Our target was an SRPBCC family protein from Bifidobacterium mongoliense: MHTPDVCRAPPVVDIKSPGTRDDRIKAMATHNDFSNGLPVDVPAATAWAALEHMEHWPPNLATVRSVEADADAANFSRSSAVSPTNSVVLKTGHRYLVRTSEGPVMHCRIAEVDTGTGLVHIEARLGPLRSCLLCSVEPTGPCACVLRRRQTYPGMIGRLFTLCFGRREGNETTAYLRAWADYARDLADRR

The starting minibinder was: SDELEELFEIMLRYAAYDLREEFRAAADDEDADEEERRRRVERAVERRKRLDRRIIDLVADLLN

A model of the two together, with the target as the first chain:
């Protein structure tokens, strides 16, 4: 018998506000660095599993049409008639595509996965615009964790983009965290 | 220069998408009356104009 009822209360905090509202803070609309965190009442392992299946997030992301594997293997042989899976694989070196609703396609590569610390580093490119993305899952209890997302846009191209769209990128950081959290809750509910 | 042109095109696509979404959100806001929706749309258009100007000015500064 699993005891998911340890998730019946918000993460354990002192008598002061648990910080759950404050921990959602602040997509920082700062120059070229956008960071936010979101506490969720699911086990950290469940949130990590939700990150491993980010191709399921787009229904909750207005700016993303799809997330799909970069399928060099799909070009291997048409004659085999066997379609490779389009599932994203959360492993170092793997590539995937984010098809944006605006039209451009973001080319992503997983630069590092550290399951022990609950951290993944992704490098992305949207034409000349480069982005570095860190996602993490920090356990705060048996059925509680904090999801964190930090996106940076290095270099002069990144500075130009973020000077014009920094508020948008801050809002997107929050939107990705909410989509991640929503899917994590869906997974937790399915048991 | 080709990179700057590509960046400029991407930025214009982002701006156009954001404006269309503001129009859709204003139309879908059943709690707002017509004046509030109109003001929201007008503010979105003015933000787009300022954004376009900022993009143009930044690119021009870099080409100098």
């Amino acid at each position: 018998m699993h005891t998911p009822d340890v998730c019946r209360a918000p993460p354990v905090v002192d008598i002061k506000s648990p910080g759950t509202r404050d921990d959602r803070i602040k997509a920082m609309a700062t120059h070229n660095d956008f960071s936010n965190g979101l506490p969720v009442d699911v086990p950290a392992a469940t949130a990590w599993a939700a990150l491993e299946h980010m191709e399921h997030w787009p229904p909750n992301l207005a700016t993303v049409r799809s997330v799909e594997a970069d399928a060099d293997a799909a070009n291997f042989s048409r004659s085999s008639a066997v379609s490779p899976t389009n599932s994203v694989v959360l492993k170092t070196g793997h590539r995937y595509l984010v098809r944006t609703s605006e039209g451009p396609v973001m080319h992503c590569r997983i630069a590092e996965v550290d399951t022990g610390t609950g951290l993944v580093h992704i490098e992305a490119r949207l034409g000349p615009l480069r982005s570095c993305l860190l996602c993490s899952v920090e356990p705060t209890g048996p059925c509680a964790c904090v999801l964190r997302r930090r996106q940076t846009y290095p270099g002069m191209i990144g500075r130009l983009f973020t000077l014009c769209f920094g508020r948008r990128e801050g809002n997107e950081t929050t939107a990705y965290l909410r989509a991640w959290a929503d899917y994590a809750r869906d997974l937790a509910d399915r048991r | 220069s080709d990179e700057l042109e590509e960046l400029f095109e991407i930025m214009l696509r982002y701006a156009a998408y954001d404006l269309r979404e503001e129009f859709r959100a204003a139309a879908d806001d059943e709690d707002a009356d017509e004046e509030e929706r109109r003001r929201r749309v007008e503010r979105a258009v003015e933000r787009r104009k300022r954004l376009d100007r900022r993009i143009i000015d930044l690119v021009a500064d870099l080409l100098n």

Every structure and binding call here came from prediction, and none from measurement.

We began with L7M/D18H, in the binder's first helix. L7 had nestled against the target's I157, L160 and F161, while D18 had formed a salt bridge with the target's R168. The predicted verdict was sharply reduced binding compared with the start, our baseline. No reliable pose emerged. Losing the charge pair was a plausible cause, although methionine could also have fitted poorly.

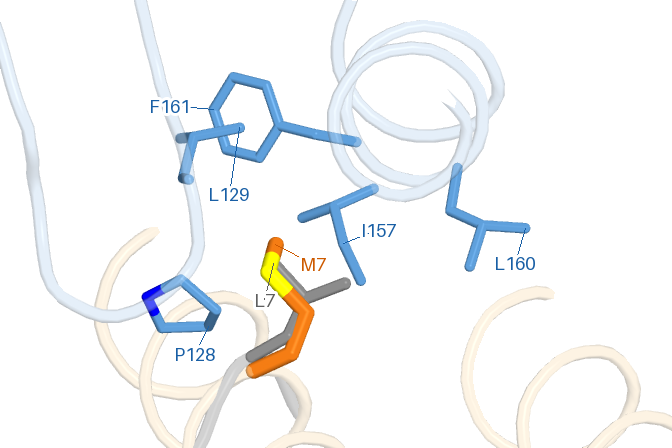
L7M near the target's I157, L160 and F161, with the old side chain gray, the new one orange and target residues blue. Here and below, any dashes link polar atoms that lie close in one sampled model; the text counts only contacts that most of the models share.

Next came Y14I/L19F, in the same helix. Y14 had touched the target's E102, L126, F161, F165 and R168; L19 had no lasting partner. This pair seemed to help predicted binding, and it became the baseline. I14 kept all those neighbors except L126, F19 stayed off the interface, and the binder's D18 now also lay against R168. Perhaps a smaller hydrophobic side chain let that region settle, but neither change was tested alone.

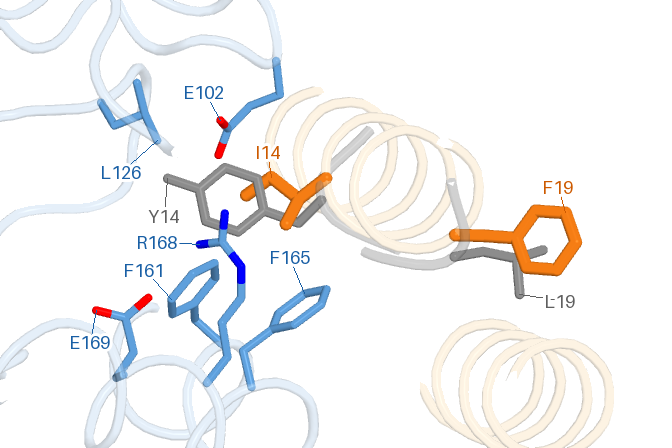
Y14I/L19F, with the target's E102, L126, F161, F165 and R168.

R13A/Y17F altered two first-helix residues facing a target loop, where R13 had met E102 and P104, and Y17 had met S101 and E102. Against the baseline, the prediction was about equivalent, so neither change stayed. A13 only grazed E102, while F17 kept its partners and added the target's T63. The binder's I10 gained P104, and its I55 lost the target's C164. Gains and losses may have balanced.

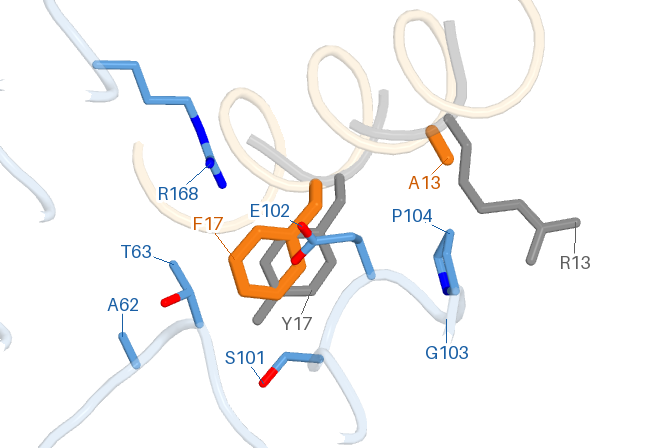
R13A/Y17F beside the target's T63, S101, E102 and P104.

L12M/E21Y changed two first-helix residues with no regular hold on the target. For this binder, the pair helped computed binding and joined the baseline. M12 remained out of contact, Y21 brushed the target's A62, and the binder's I55 picked up the target's F165. That extra packing may have contributed, but it was thin evidence and singled out neither change.

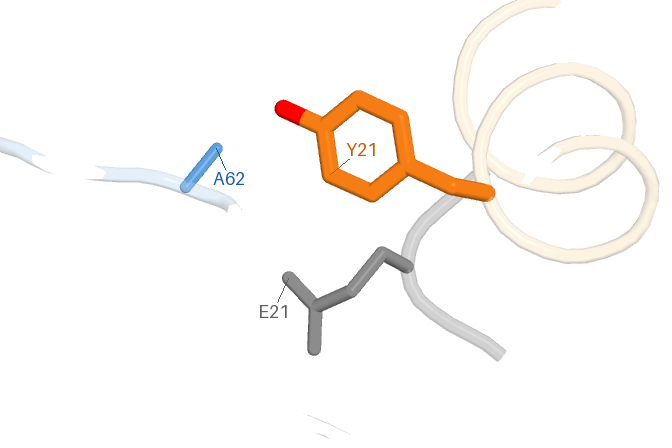
E21Y near the target's A62.

R38Q/V41R took us to the second helix, again at positions without a steady partner. With these changes, binding was expected to be comparable, and the baseline stood. Neither new residue engaged the target, which probably explained the indifference.

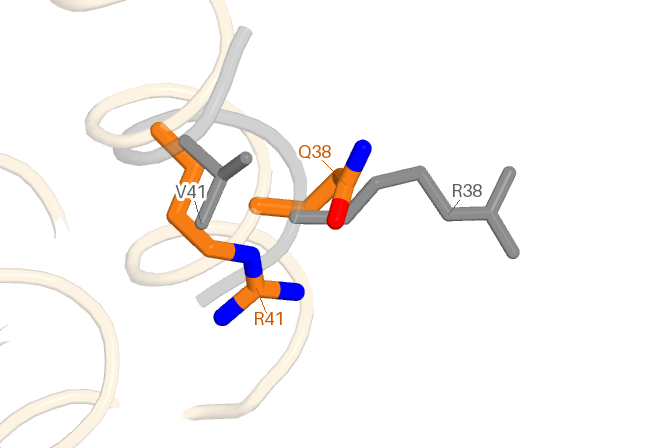
R38Q/V41R, with no target residue near enough to draw.

Then came L4R/E6Y, early in the first helix. L4 had skimmed the target's I157 and L160, and E6 had rested on its P128. Honestly, this design looked like a big step backward in the prediction, and it was dropped. R4 made no lasting contact, and Y6 covered the target's G127 and P128. Meanwhile, the binder's L7 and I55 lost the target's L160 and F165, respectively. Either the ring's bulk or a charge near hydrophobic residues could have shifted the binder.

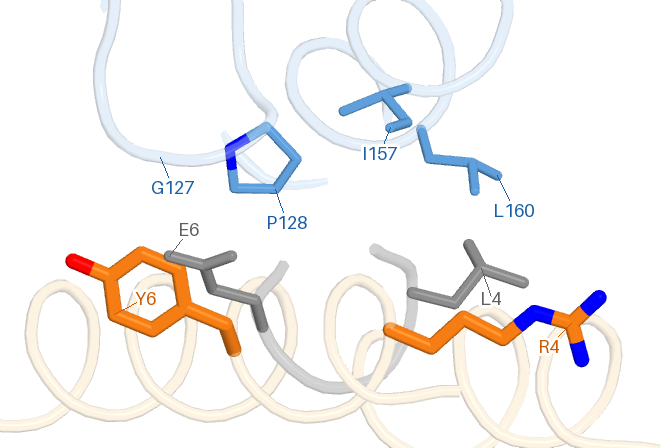
L4R/E6Y with the target's G127, P128, I157 and L160.

Y17F/R47E spanned both helices. In this baseline, Y17 hydrogen-bonded to the backbone of the target's A62 and touched its S101 and E102; R47 had no stable contact. The computed verdict was greatly reduced binding, so the baseline held. The binder could not be placed with confidence. F17 had been tolerated earlier, which cast suspicion on the charge reversal or the combination, but the contacts offered no clear explanation.

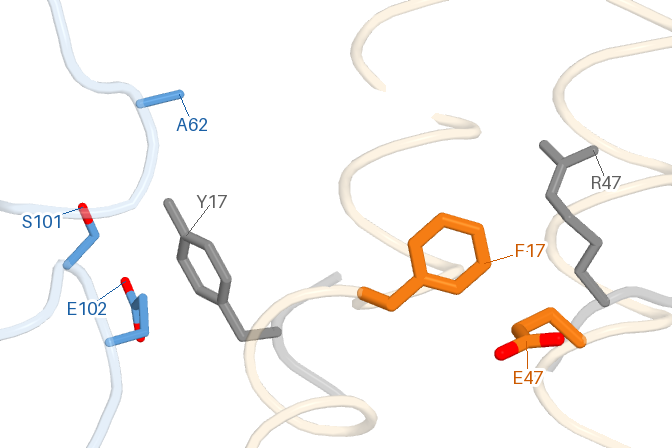
Y17F/R47E laid onto the earlier design's pose, with the target's A62, S101 and E102.

Y17F/R54L removed the same hydroxyl along with a second-helix arginine, which had hydrogen-bonded to the backbone of the target's L163 and leaned on its C164. The pair seemed not to matter for predicted binding and was not kept. L54 still met C164, F17 touched the target's T63, S101 and E102, and the binder's Y21 settled against A62. Both hydrogen bonds vanished, as did one from the binder's R13 to E102, suggesting that they were dispensable or that packing compensated.

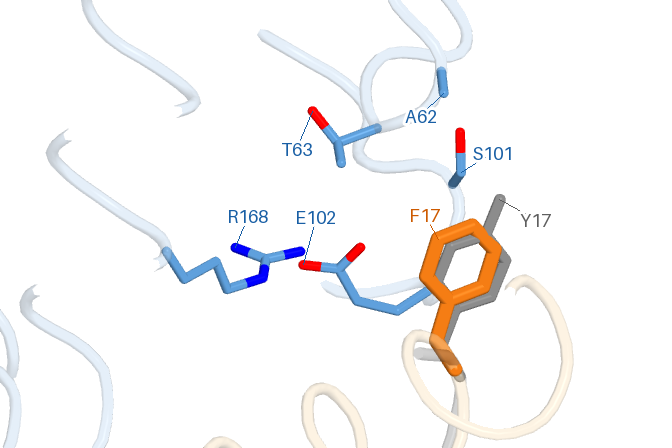
Y17F among the target's A62, T63, S101 and E102.

With L7K/I10A we returned to the first helix, where L7 had lain against the target's I157 and L160, and I10 against its L126. Versus the baseline, predicted binding was far weaker, and the design was set aside. It had no dependable pose. Lysine put a charge at a greasy patch and alanine shortened a hydrophobic side chain, so either could have been responsible.

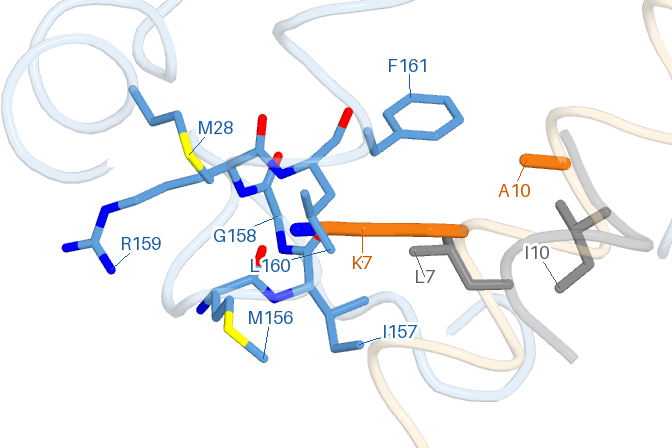
L7K/I10A overlaid on the earlier design's pose, near the target's I157, L160 and F161.

Y17F/D28E paired the tyrosine bonded to the target's A62 with a noncontacting residue late in the first helix. For this binder, the pair was modelled as roughly binding-neutral, leaving the baseline in place. F17 retained the target's S101 and E102, and E28 found no partner. The ring alone apparently sufficed.

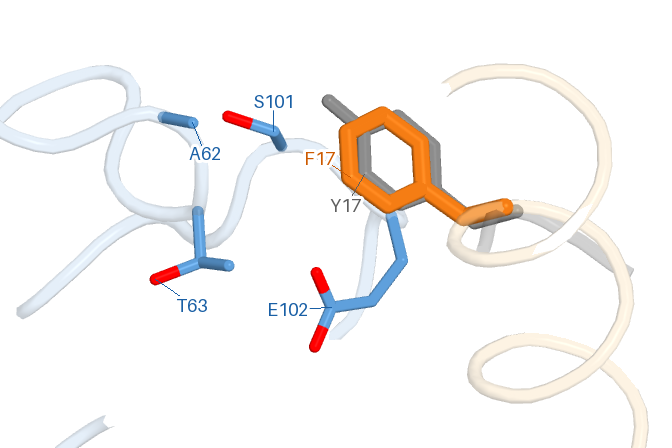
Y17F facing the target's A62, T63, S101 and E102.

E6D/D18F altered two first-helix acids: E6 had sat on the target's P128, and D18 had both touched and salt-bridged its R168. With these changes, binding was expected to be much poorer, and neither was adopted. No trustworthy pose remained. Both designs replacing D18 had now fared badly, which suggested that the salt bridge mattered, though each carried another change.

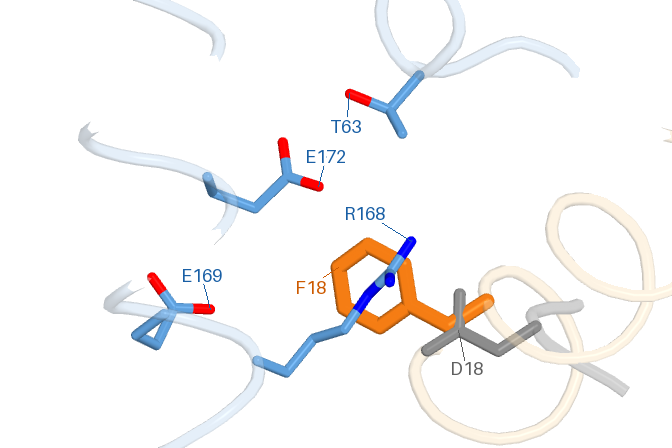
D18F with the target's T63, R168, E169 and E172.

In E9D/R13A, also on the first helix, E9 had no consistent partner, while R13 had hydrogen-bonded to the backbone of the target's E102 and touched its G103. Honestly, the prediction looked like a wash, and the baseline stayed. D9 remained uninvolved and A13 scarcely reached E102. As before, the arginine's hold on this loop seemed to add little.

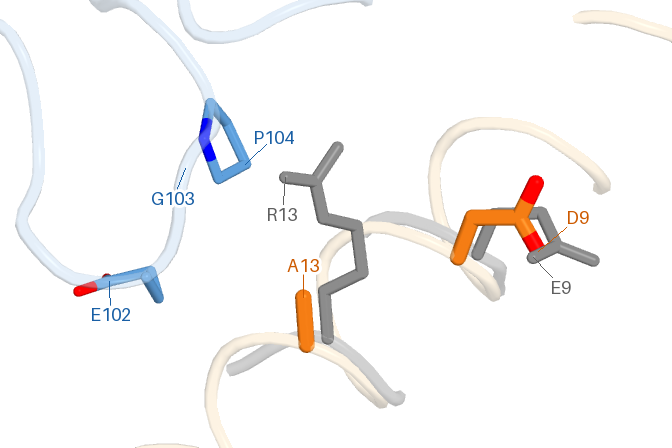
E9D/R13A with the target's E102, G103 and P104.

E3Q/M11L kept us on that helix. E3 had met the target's P128, and M11 had stretched across its helical residues F161, C164 and F165. The predicted verdict was heavily reduced binding, and the pair was discarded. Q3 just brushed P128, L11 reached only F165, and the binder's I55 and L58 lost the target's F165 and L163, respectively. Branched leucine may have lacked methionine's flexible reach, although E3Q could have shared the blame.

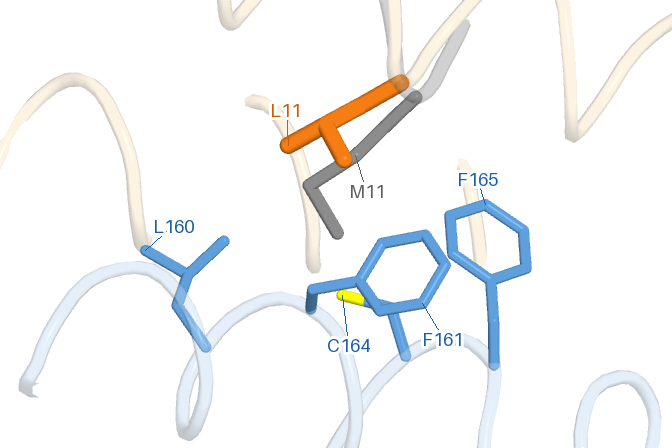
M11L beside the target's L160, F161, C164 and F165.

Y17F/E30D again changed the tyrosine bonded to the target's A62, now alongside a binder loop residue outside the interface. This seemed to make little difference to computed binding, so the baseline was retained. F17 met the target's T63, S101 and E102, the binder's Y21 rested on A62, and D30 stayed clear. Aromatic packing again appeared to be enough.

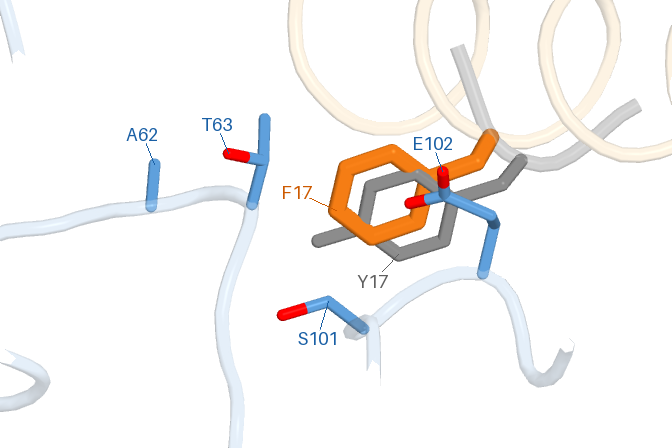
Y17F alongside the target's A62, T63, S101 and E102.

I10R/I55E changed an isoleucine on each helix. I10 had contacted the target's L126, and I55 its C164 and F165. Against the baseline, modelled binding was much weaker, and the changes were dropped. There was no convincing pose to inspect. Burying charges against nonpolar residues was probably costly, though the two effects could not be separated.

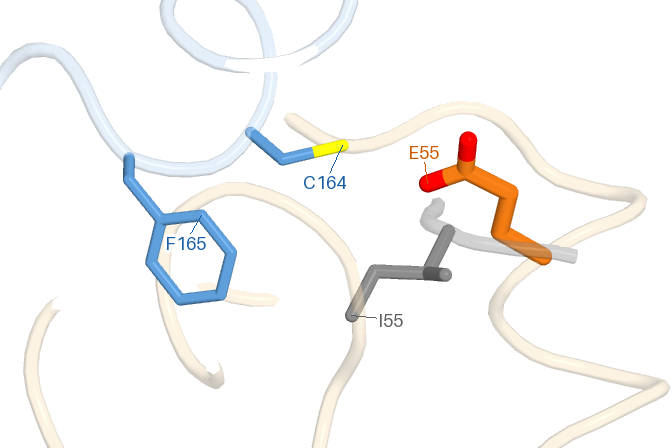
I55E laid onto the earlier design's pose, beside the target's C164 and F165.

E3L/E6Y replaced both first-helix glutamates resting on the target's P128. For this binder, the pair strongly hindered predicted binding and was not kept. L3 hardly reached P128, while Y6 covered it and neighboring G127. The binder's L7 gained P128 but lost the target's L160. Both designs containing E6Y lost that contact, hinting that a large ring disturbed nearby packing, though it was never tried alone.

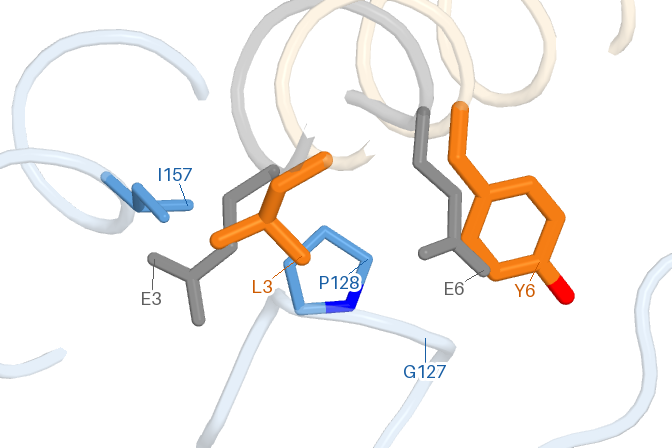
E3L/E6Y near the target's G127, P128 and I157.

The best design overall therefore carried L12M/Y14I/L19F/E21Y. It was predicted to bind far better than the start, with a confidently modelled interface.

Its sequence was: SDELEELFEIMMRIAAYDFRYEFRAAADDEDADEEERRRRVERAVERRKRLDRRIIDLVADLLN

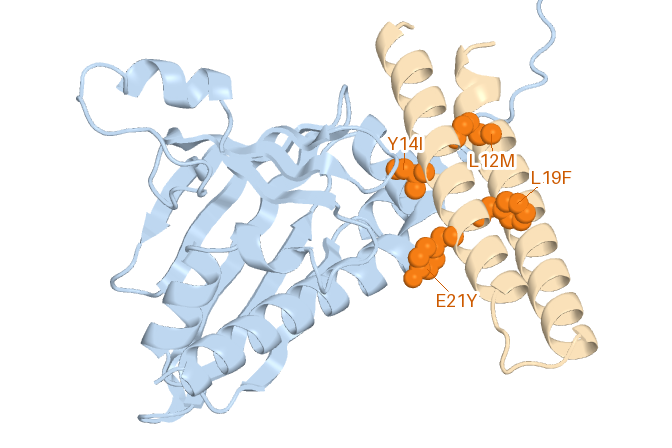
The final complex, with the target pale blue, the binder pale orange and the side chains of L12M/Y14I/L19F/E21Y as orange spheres.

So what did this target want? The predictions favored a hydrophobic face against its helical stretch from I157 to F165, supplied by the binder's L7, M11, I14, L51, I55, L58 and L62, with I10 covering the target's L126. On the binder, they favored flexible methionine at 11, aspartate at 18 to pair with the target's R168, and glutamates at 3 and 6 beside the target's P128. The gains came as pairs, Y14I/L19F and L12M/E21Y. Either tyrosine or phenylalanine served at 17, and the hydrogen bonds from 13, 17 and 54 appeared optional.

The things to avoid, each inferred from paired changes, were charges at binder positions 7, 10 and 55, leucine at 11, a bulky ring at 6, loss of the acid at 18, and possibly arginine at 4 or glutamate at 47.